Mutations in an antibody Fv designed against a DUF2147 domain-containing protein

The target is a DUF2147 domain-containing protein from Alphaproteobacteria: MKISLLRSSVAIAGLLAFTVTASAASPFGTWKRPDGSTAKVSDCGGKMCGVVTSGKKSGFKMFKGIPKTGANTWAGDMWHPKMGSWMTFNGTVKLSGNQLSVKGCAIGKSMCDSETWTR

The starting Fv, numbered sequentially along its heavy (H:) and light (L:) chains, is: VH: EVQLVQSGAEVKKPGASVKVSCKASGYDFSISIIHWVRQAPGQGLEWIGGINLHFDETIYRRKFQGRVTMTADTSTSTVYMELSSLRSEDTAVYYCARTRHLRFDYWGQGTLVTVSS VL: DVQVTQSPSSLSASVGDRVTITCRSSQSLKLFIGVDLLSWYLHKPGKAPQLLIYEASVRASGVPDRFSGSGSGTDFTLTISSLQPEDFATYYCMQVLKLPFTFGQGTKVEIK

In silico complex, binder last:
């Protein structure tokens, strides 16, 4: 029987790569924090908002309307549940695949602390 | 440019109340944190309390609890500090200050409140 | 409450002098390694306070480099390397780690 039948069957498989490789990573949705709590990251007027959604600090607004500052980077004022509502940090959020790096810095030549959120 | 502009000097009798305004401009007032600090004659700076618009919270130093109220009007970008049951030792210059990242980086010009019989 | 205590209460100095003011806190002011929440303010009669130093050692925007801050934990120092005529003022340290926020008593720097 002819070899030509095998060659025509194999050529079509390329379509599946489009949906996987074209999936733009979105920062929006629910994320797991290192302490086991969750946070919801949402689009708020073209900016990024983040609220703790489980645990003792559920409802805590970690950031409200931080702007995009790079391809997968947002930066602005941020609050941390353990530090309370009166202590503001310079925050940076970076998206890398299914990880969200959430970093808060004191302003100056500042040392930073960060956590990685997963989904 | 960030600016904080306070209301003018006041003279009050003991037992009265005073309400000092602080109008903010040049930044996002809706997430503003404003603190109030005073200086009595011959004394140092004393923190009174603050208002946090991001969380809708106020905090007052314990010695002022029950006599001080801080409010905001977002339509005019103005915060207010009202101090009641005034005593002569409340005579001071009262300052509002914006805090951002734990810095009191912009201050109002001060409001002299004089309490005398 | 966290108390902060300045020394000296006042000093007399001449233009060009090196001036050192200390601030001691009743508790550590460290937020993380390398970050201490102690600020320094300059205050002249009839004017608003002016931020000089934040996070113990960082000069605020527009502050001349003759002003420097140092220290960590509970012990902090403001140094003016060469005193200028405009530097005669009262200096306050302030802790911003814990509410209520508290000022030192002030250090008045007077012309000799």
């Amino acid at each position: 029987m002819k070899i030509s039948l095998l060659r025509s069957s194999v050529a079509i498989a390329g379509l599946l790569a489009f949906t996987v490789t074209a999936s733009a990573a979105s920062p929006f949705g629910t994320w797991k924090r290192p302490d086991g709590s969750t946070a919801k990251v949402s689009d708020c007027g073209g900016k990024m908002c983040g609220v703790v959604t489980s645990g003792k600090k559920s409802g805590f607004k970690m950031f409200k309307g931080i702007p995009k500052t790079g391809a997968n980077t947002w930066a602005g004022d941020m609050w941390h549940p353990k530090m309370g509502s009166w202590m503001t940090f310079n925050g940076t959020v970076k998206l890398s695949g299914n990880q969200l790096s959430v970093k808060g810095c004191a302003i100056g030549k500042s040392m930073c602390d960060s956590e990685t959120w997963t989904r | 440019e960030v600016q904080l502009v306070q209301s003018g000097a006041e003279v009050k009798k003991p037992g009265a109340s005073v309400k000092v305004s602080c109008k903010a401009s040049g930044y996002d007032f809706s997430i503003s944190i404003i603190h109030w600090v005073r200086q009595a004659p011959g004394q140092g700076l004393e923190w009174i309390g603050g208002i946090n618009l991001h969380f809708d919270e106020t905090i007052y130093r314990r010695k002022f609890q029950g006599r001080v109220t801080m409010t905001a009007d977002t339509s005019t970008s103005t915060v207010y500090m009202e101090l009641s049951s005034l005593r002569s030792e409340d005579t001071a210059v009262y300052y509002c200050a914006r805090t951002r990242h734990l810095r009191f980086d912009y201050w109002g010009q001060g409001t002299l409140v004089t309490v005398s019989s | 409450d966290v108390q902060v205590t300045q020394s000296p209460s006042s000093l007399s100095a001449s233009v060009g002098d090196r001036v050192t003011i200390t601030c001691r806190s009743s508790q550590s002011l460290k937020l993380f390694i390398g970050v201490d929440l102690l600020s320094w303010y300059l205050h002249k009669p009839g004017k608003a306070p002016q931020l000089l130093i934040y996070e113990a050692s960082v000069r605020a925007s527009g502050v001349p480099d003759r002003f420097s801050g140092s220290g960590s934990g509970t012990d902090f120092t403001l140094t003016i390397s060469s005193l200028q005529p405009e530097d005669f003022a009262t200096y306050y340290c302030m802790q911003v780690l814990k509410l209520p926020f508290t000022f030192g008593q002030g250090t008045k720097v007077e012309i000799k």

All structures and changes in binding described here are computed predictions rather than measurements.

Round 1 tests L:p.Gly34Ile, and predicted binding is about the same. The glycine in CDR-L1 only grazes target Met111, and isoleucine finds no lasting partner, so the added hydrophobic bulk appears to go unused. The starting design remains the template, the best design so far.

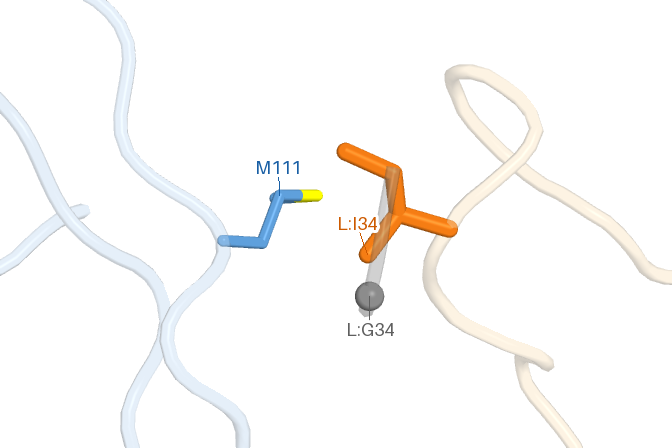
L:p.Gly34Ile beside target Met111, with the old residue in gray, the new in orange and the target in blue. Dashes in these pictures mark polar contacts in a single prediction; the text follows the consensus of the predictions, so the two can differ.

Round 2, H:p.Glu57Met + H:p.His101Gly, leaves predicted binding essentially unchanged and is not kept. Methionine gives up the hydrogen bonds from H:Glu57 to target Ser85 and Trp86. Glycine loses those from H:His101 to target Asp77 and the Phe89 backbone, along with most of its packing. New packing of H:Arg100 against target Asp77 and H:Arg103 against target Ile107 may compensate.

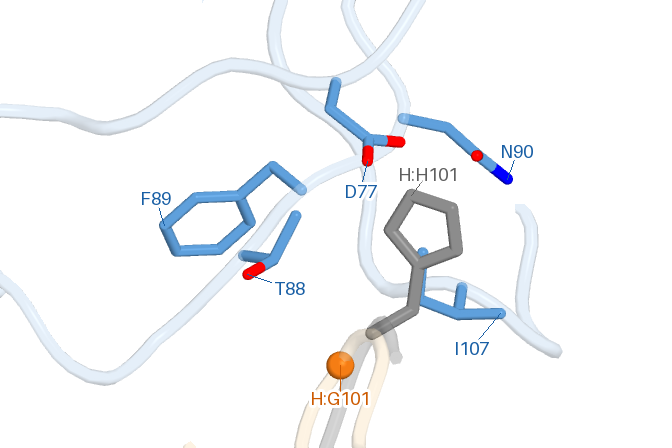
H:p.His101Gly with target Asp77, Thr88, Phe89, Asn90 and Ile107.

In round 3, L:p.Leu37Tyr + L:p.Leu99Pro gives stronger predicted binding, and both mutations enter the template. The tyrosine in CDR-L1 lies against target Met87, as leucine did, while proline in CDR-L3 loses contact with target Trp86. Nearby, L:Phe32 moves from target Met111 to His80, and L:Ile33 reaches target Cys112. Aromatic rings often pair well with methionine, but this round cannot separate the two mutations.

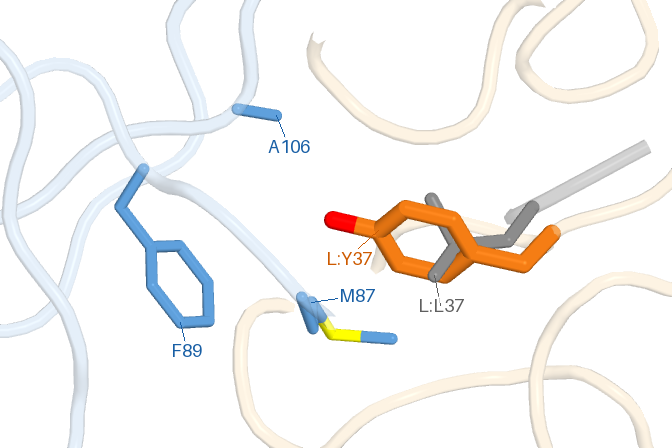
L:p.Leu37Tyr with target Met87, Phe89 and Ala106.

Round 4 tests H:p.Gly50Val; predicted binding is stronger, and the valine is carried forward. Glycine at this CDR-H2 position brushes target Trp86, whereas valine makes no stable contact. The effect is probably indirect: the tryptophan leaves H:Ile33 and H:His35 for H:Leu102, L:Phe101 and a hydrogen bond to the L:Leu97 backbone.

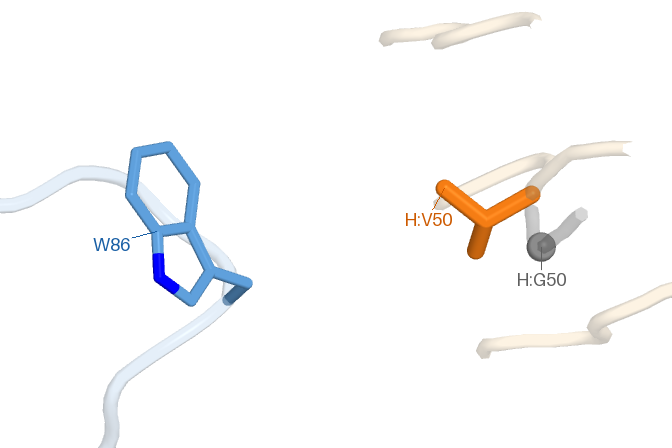
H:p.Gly50Val beside target Trp86.

With H:p.Phe55Leu + H:p.Ile59Phe in round 5, predicted binding is weaker. In CDR-H2, H:Leu55 still meets target Trp79 and Ser85 but trades Lys64 for Lys61, and H:Phe59 loses the isoleucine's faint contact with target Trp86. A flat ring may suit target Trp79 better than leucine does, although either mutation could be responsible.

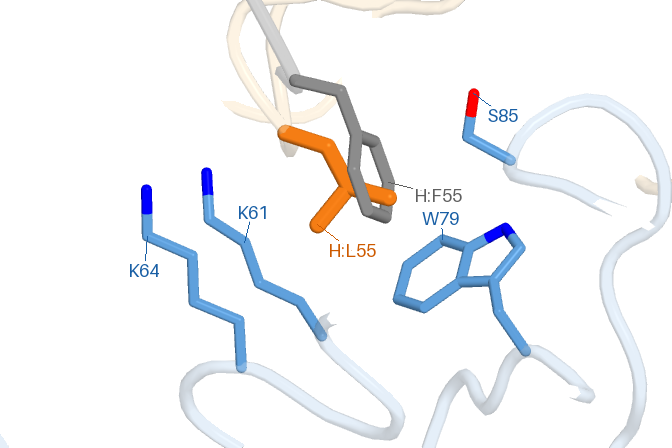
H:p.Phe55Leu with target Lys61, Lys64, Trp79 and Ser85.

Round 6, H:p.Arg100Ser + L:p.Tyr37Leu, makes predicted binding much weaker. Neither arginine nor serine at H:100 holds a steady contact in this template, and both residues at L:37 touch target Met87. L:Phe32 loses target His80, but the direct contacts do not explain so large a drop.

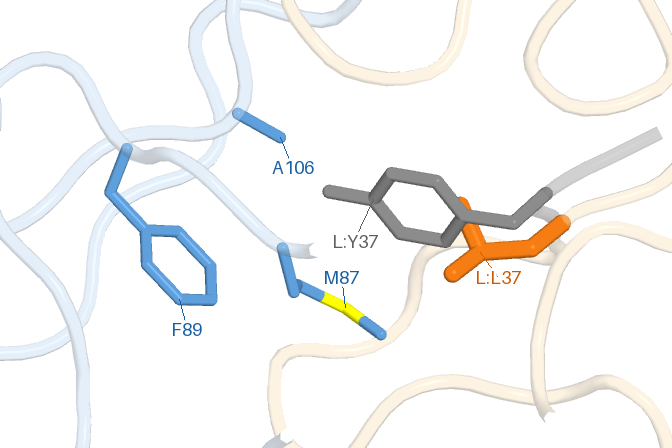
L:p.Tyr37Leu with target Met87, Phe89 and Ala106.

Round 7 introduces L:p.Leu31Gln + L:p.Leu97Thr, and predicted binding is weaker. Glutamine keeps the contacts of L:Leu31 with target Met83 and Met87 but loses Phe89, and its polar amide is plausibly a poor match for this hydrophobic patch. The hydrogen bond from L:97 to target Trp86 uses the backbone and survives the exchange.

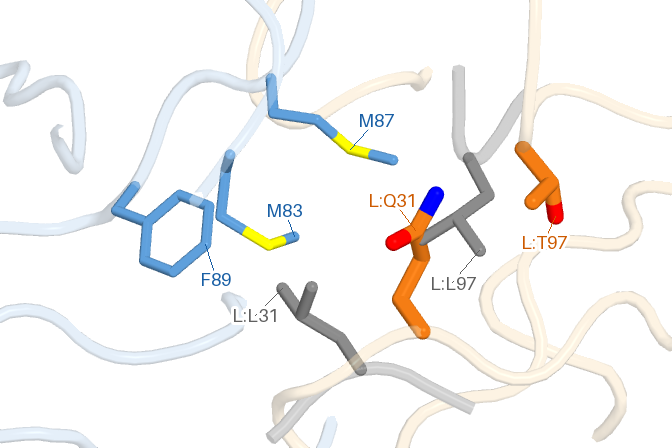
L:p.Leu31Gln + L:p.Leu97Thr with target Met83, Met87 and Phe89.

In round 8, H:p.Leu102Asn yields weaker predicted binding. The CDR-H3 leucine rests against target Trp86 and Met87, while asparagine retains only Met87. Reduced nonpolar cover for the tryptophan may be the cost in this template.

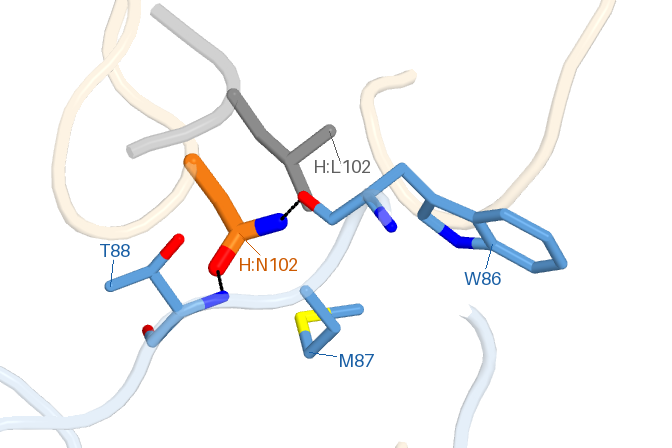
H:p.Leu102Asn with target Trp86, Met87 and Thr88.

Round 9 tests L:p.Tyr37Leu alone, and predicted binding is much weaker. Leucine here only skims target Met87, and L:Phe32 again loses target His80. The larger ring probably covers the methionine and supports the surrounding loop. This reversal could account for round 6 by itself, and it points to tyrosine as the likely source of the gain in round 3.

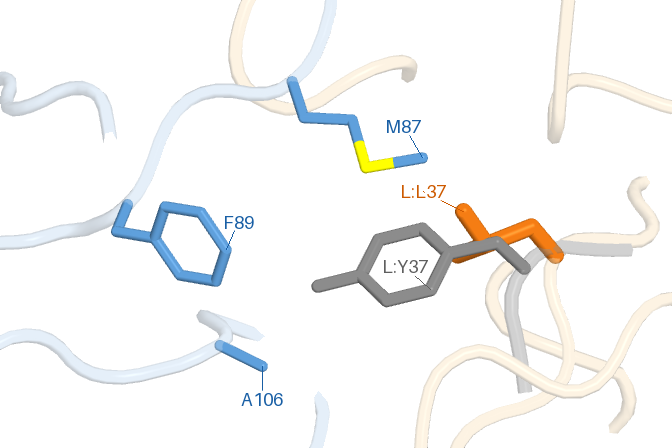
L:p.Tyr37Leu beside target Met87, Phe89 and Ala106.

For L:p.Val58Ala in round 10, predicted binding is far weaker. Valine in CDR-L2 sits against the target loop at Gly108 and Lys109, and alanine keeps neither contact. Glycine leaves the target backbone open to close approach, and a single methyl group seems too short to reach it.

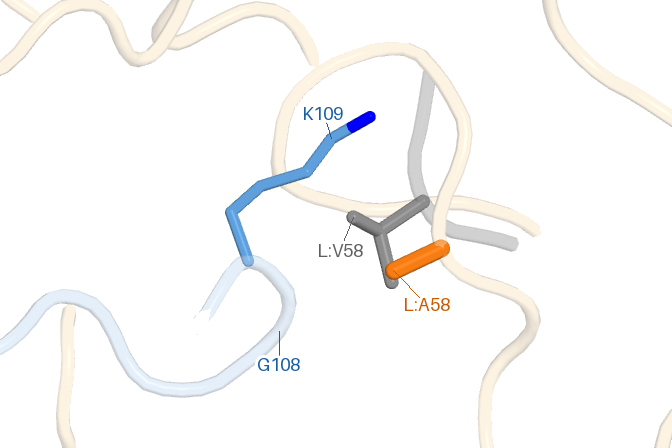
L:p.Val58Ala with target Gly108 and Lys109.

Round 11, L:p.Ile33Leu + L:p.Phe101Leu, gives much weaker predicted binding. Leucine at L:33 keeps target Cys112 and Asp113 and gains Met111, but loses Phe89 and Ala106. At L:101 in CDR-L3, it loses the ring's contact with target Trp86. Both mutations preserve hydrophobicity, which suggests that shape matters at one or both sites.

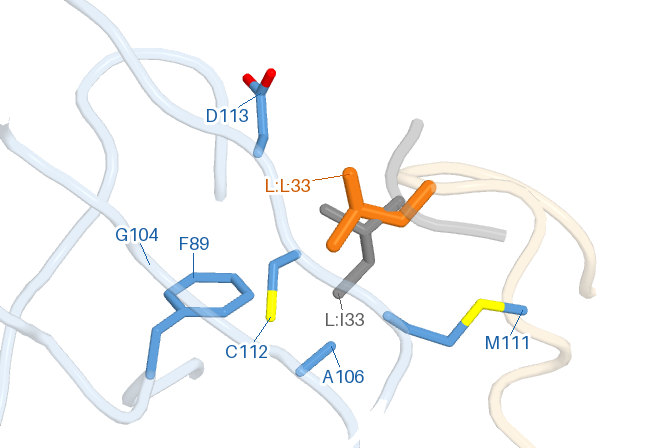
L:p.Ile33Leu with target Phe89, Ala106, Met111, Cys112 and Asp113.

Round 12 combines H:p.Glu57His + L:p.Tyr54Trp, and predicted binding is far weaker. Histidine loses the glutamate's hydrogen bond to target Ser85, while tryptophan in the framework adds target Ile107 to the existing Gly108 contact. H:His101 also loses its bond to target Asp77. Round 2 tolerates losing both bonds on an earlier template, so the bulkier ring may contribute, but the cause is unresolved.

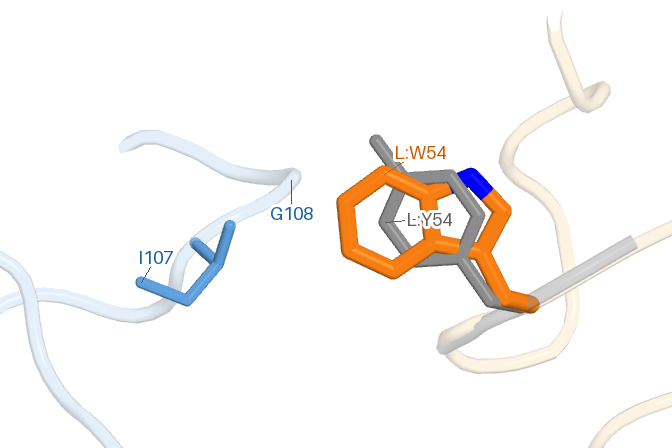
L:p.Tyr54Trp with target Ile107 and Gly108.

In round 13, H:p.His54Phe + L:p.Ile33Phe leads to much weaker predicted binding. H:Phe54 stays against target Lys64 and Trp79 and adds Lys61, but its backbone no longer bonds to Lys64. L:Phe33 adds target Cys105 and Met111, while L:Leu31 loses target Phe89 and L:Phe32 loses target Lys82. The new CDR-L1 ring may crowd its neighbors, so wider contact need not mean a better fit.

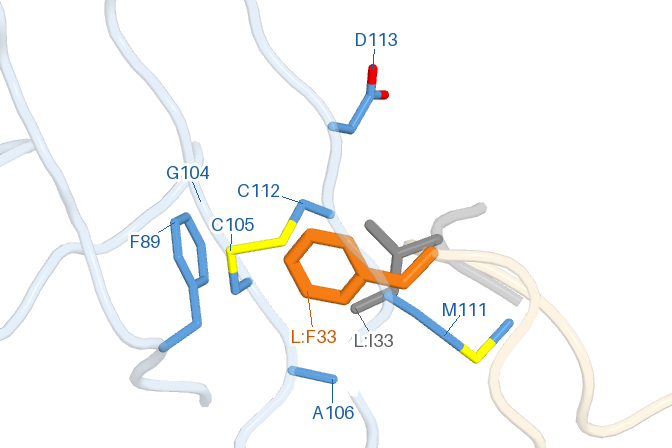
L:p.Ile33Phe with target Phe89, Cys105, Ala106, Met111, Cys112 and Asp113.

With L:p.Phe32Leu + L:p.Phe101Trp in round 14, predicted binding is much weaker. L:Phe32 spans target His80, Lys82, Met83 and Asp113, and leucine holds none of them. L:Trp101 still meets target Trp86, which gains heavy-chain contacts but loses its bond to the L:Leu97 backbone. The missing ring at L:32 is a plausible cause, though it is not isolated.

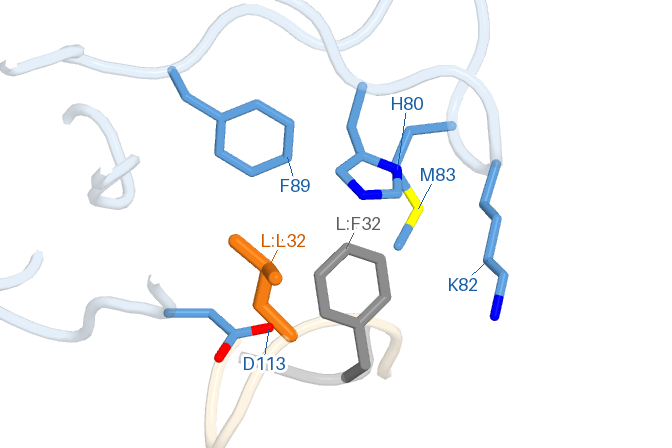
L:p.Phe32Leu with target His80, Lys82, Met83, Phe89 and Asp113.

Round 15 tests H:p.Asn52Ser + H:p.Leu102Asn; predicted binding is stronger, and both join the template. H:Asn52 only grazes target Ser85, whereas serine fits against it and hydrogen-bonds to its backbone. H:Asn102 again keeps target Met87 and loses Trp86, which H:Ile33 now contacts. Because H:p.Leu102Asn alone is unfavorable on the same template, the serine makes the difference in this pairing, perhaps by letting CDR-H2 settle closer.

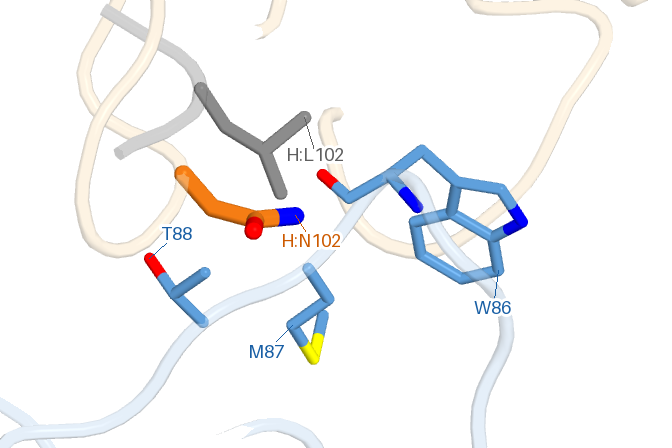
H:p.Leu102Asn beside target Trp86, Met87 and Thr88.

Round 16, H:p.Arg100Tyr + L:p.Ile33Lys, results in weaker predicted binding. In this template H:Arg100 forms a salt bridge with target Asp77, which tyrosine replaces with a hydrogen bond. L:Lys33 gains a salt bridge to target Asp113 but loses Phe89 and Ala106, and H:Ser52 releases target Ser85. The new charge pair apparently does not repay these losses.

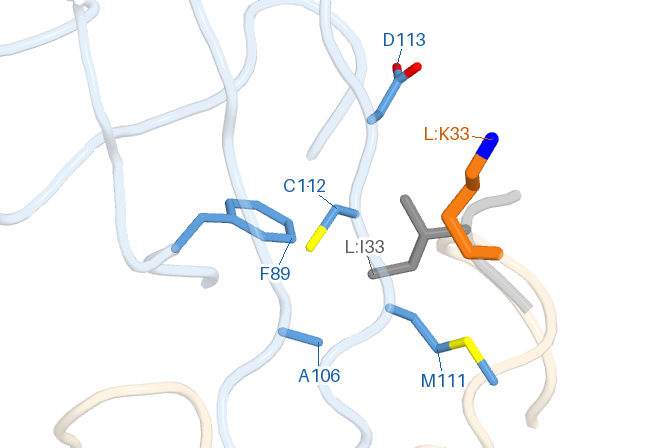
L:p.Ile33Lys with target Phe89, Ala106, Met111, Cys112 and Asp113.

The best design is the round 15 template, carrying H:p.Gly50Val + H:p.Asn52Ser + H:p.Leu102Asn + L:p.Leu37Tyr + L:p.Leu99Pro. Its predicted binding is much stronger than that of the starting Fv, and its interface is modelled with confidence.

Its sequence is: VH: EVQLVQSGAEVKKPGASVKVSCKASGYDFSISIIHWVRQAPGQGLEWIGVISLHFDETIYRRKFQGRVTMTADTSTSTVYMELSSLRSEDTAVYYCARTRHNRFDYWGQGTLVTVSS VL: DVQVTQSPSSLSASVGDRVTITCRSSQSLKLFIGVDYLSWYLHKPGKAPQLLIYEASVRASGVPDRFSGSGSGTDFTLTISSLQPEDFATYYCMQVLKPPFTFGQGTKVEIK

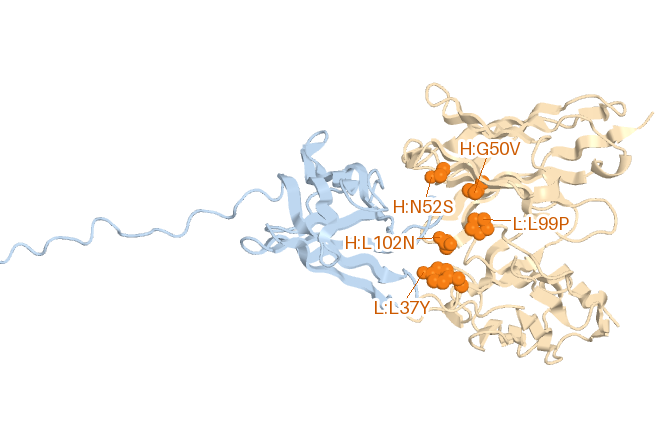
The final complex, with the target in pale blue, the binder in pale orange and side chains that differ from the start as orange spheres.

The predictions favor a binder that covers the target's Met83, Met87, Phe89, Ala106 and Met111 with closely fitting hydrophobic and aromatic side chains from CDR-L1. Single mutations give the clearest support to aromatic L:Tyr37 on target Met87, branched L:Val58 on target Gly108 and Lys109, and H:Val50, which appears to shape the site for target Trp86 indirectly. Small, polar H:Ser52 is favored at target Ser85, at least alongside H:Asn102.

Paired mutations argue less directly for keeping nonpolar L:Leu31 and L:Ile33, aromatic L:Phe32 and L:Phe101, the rings of H:His54 and H:Phe55 at target Trp79, and positively charged H:Arg100 at target Asp77. The predictions disfavor shrinking L:37 or L:58 and introducing H:Asn102 alone. They also disfavor the tested combinations that put polar residues at L:31 or L:33, replace contacting rings with leucine, or enlarge L:33, L:54 or L:101, even where new contacts appear.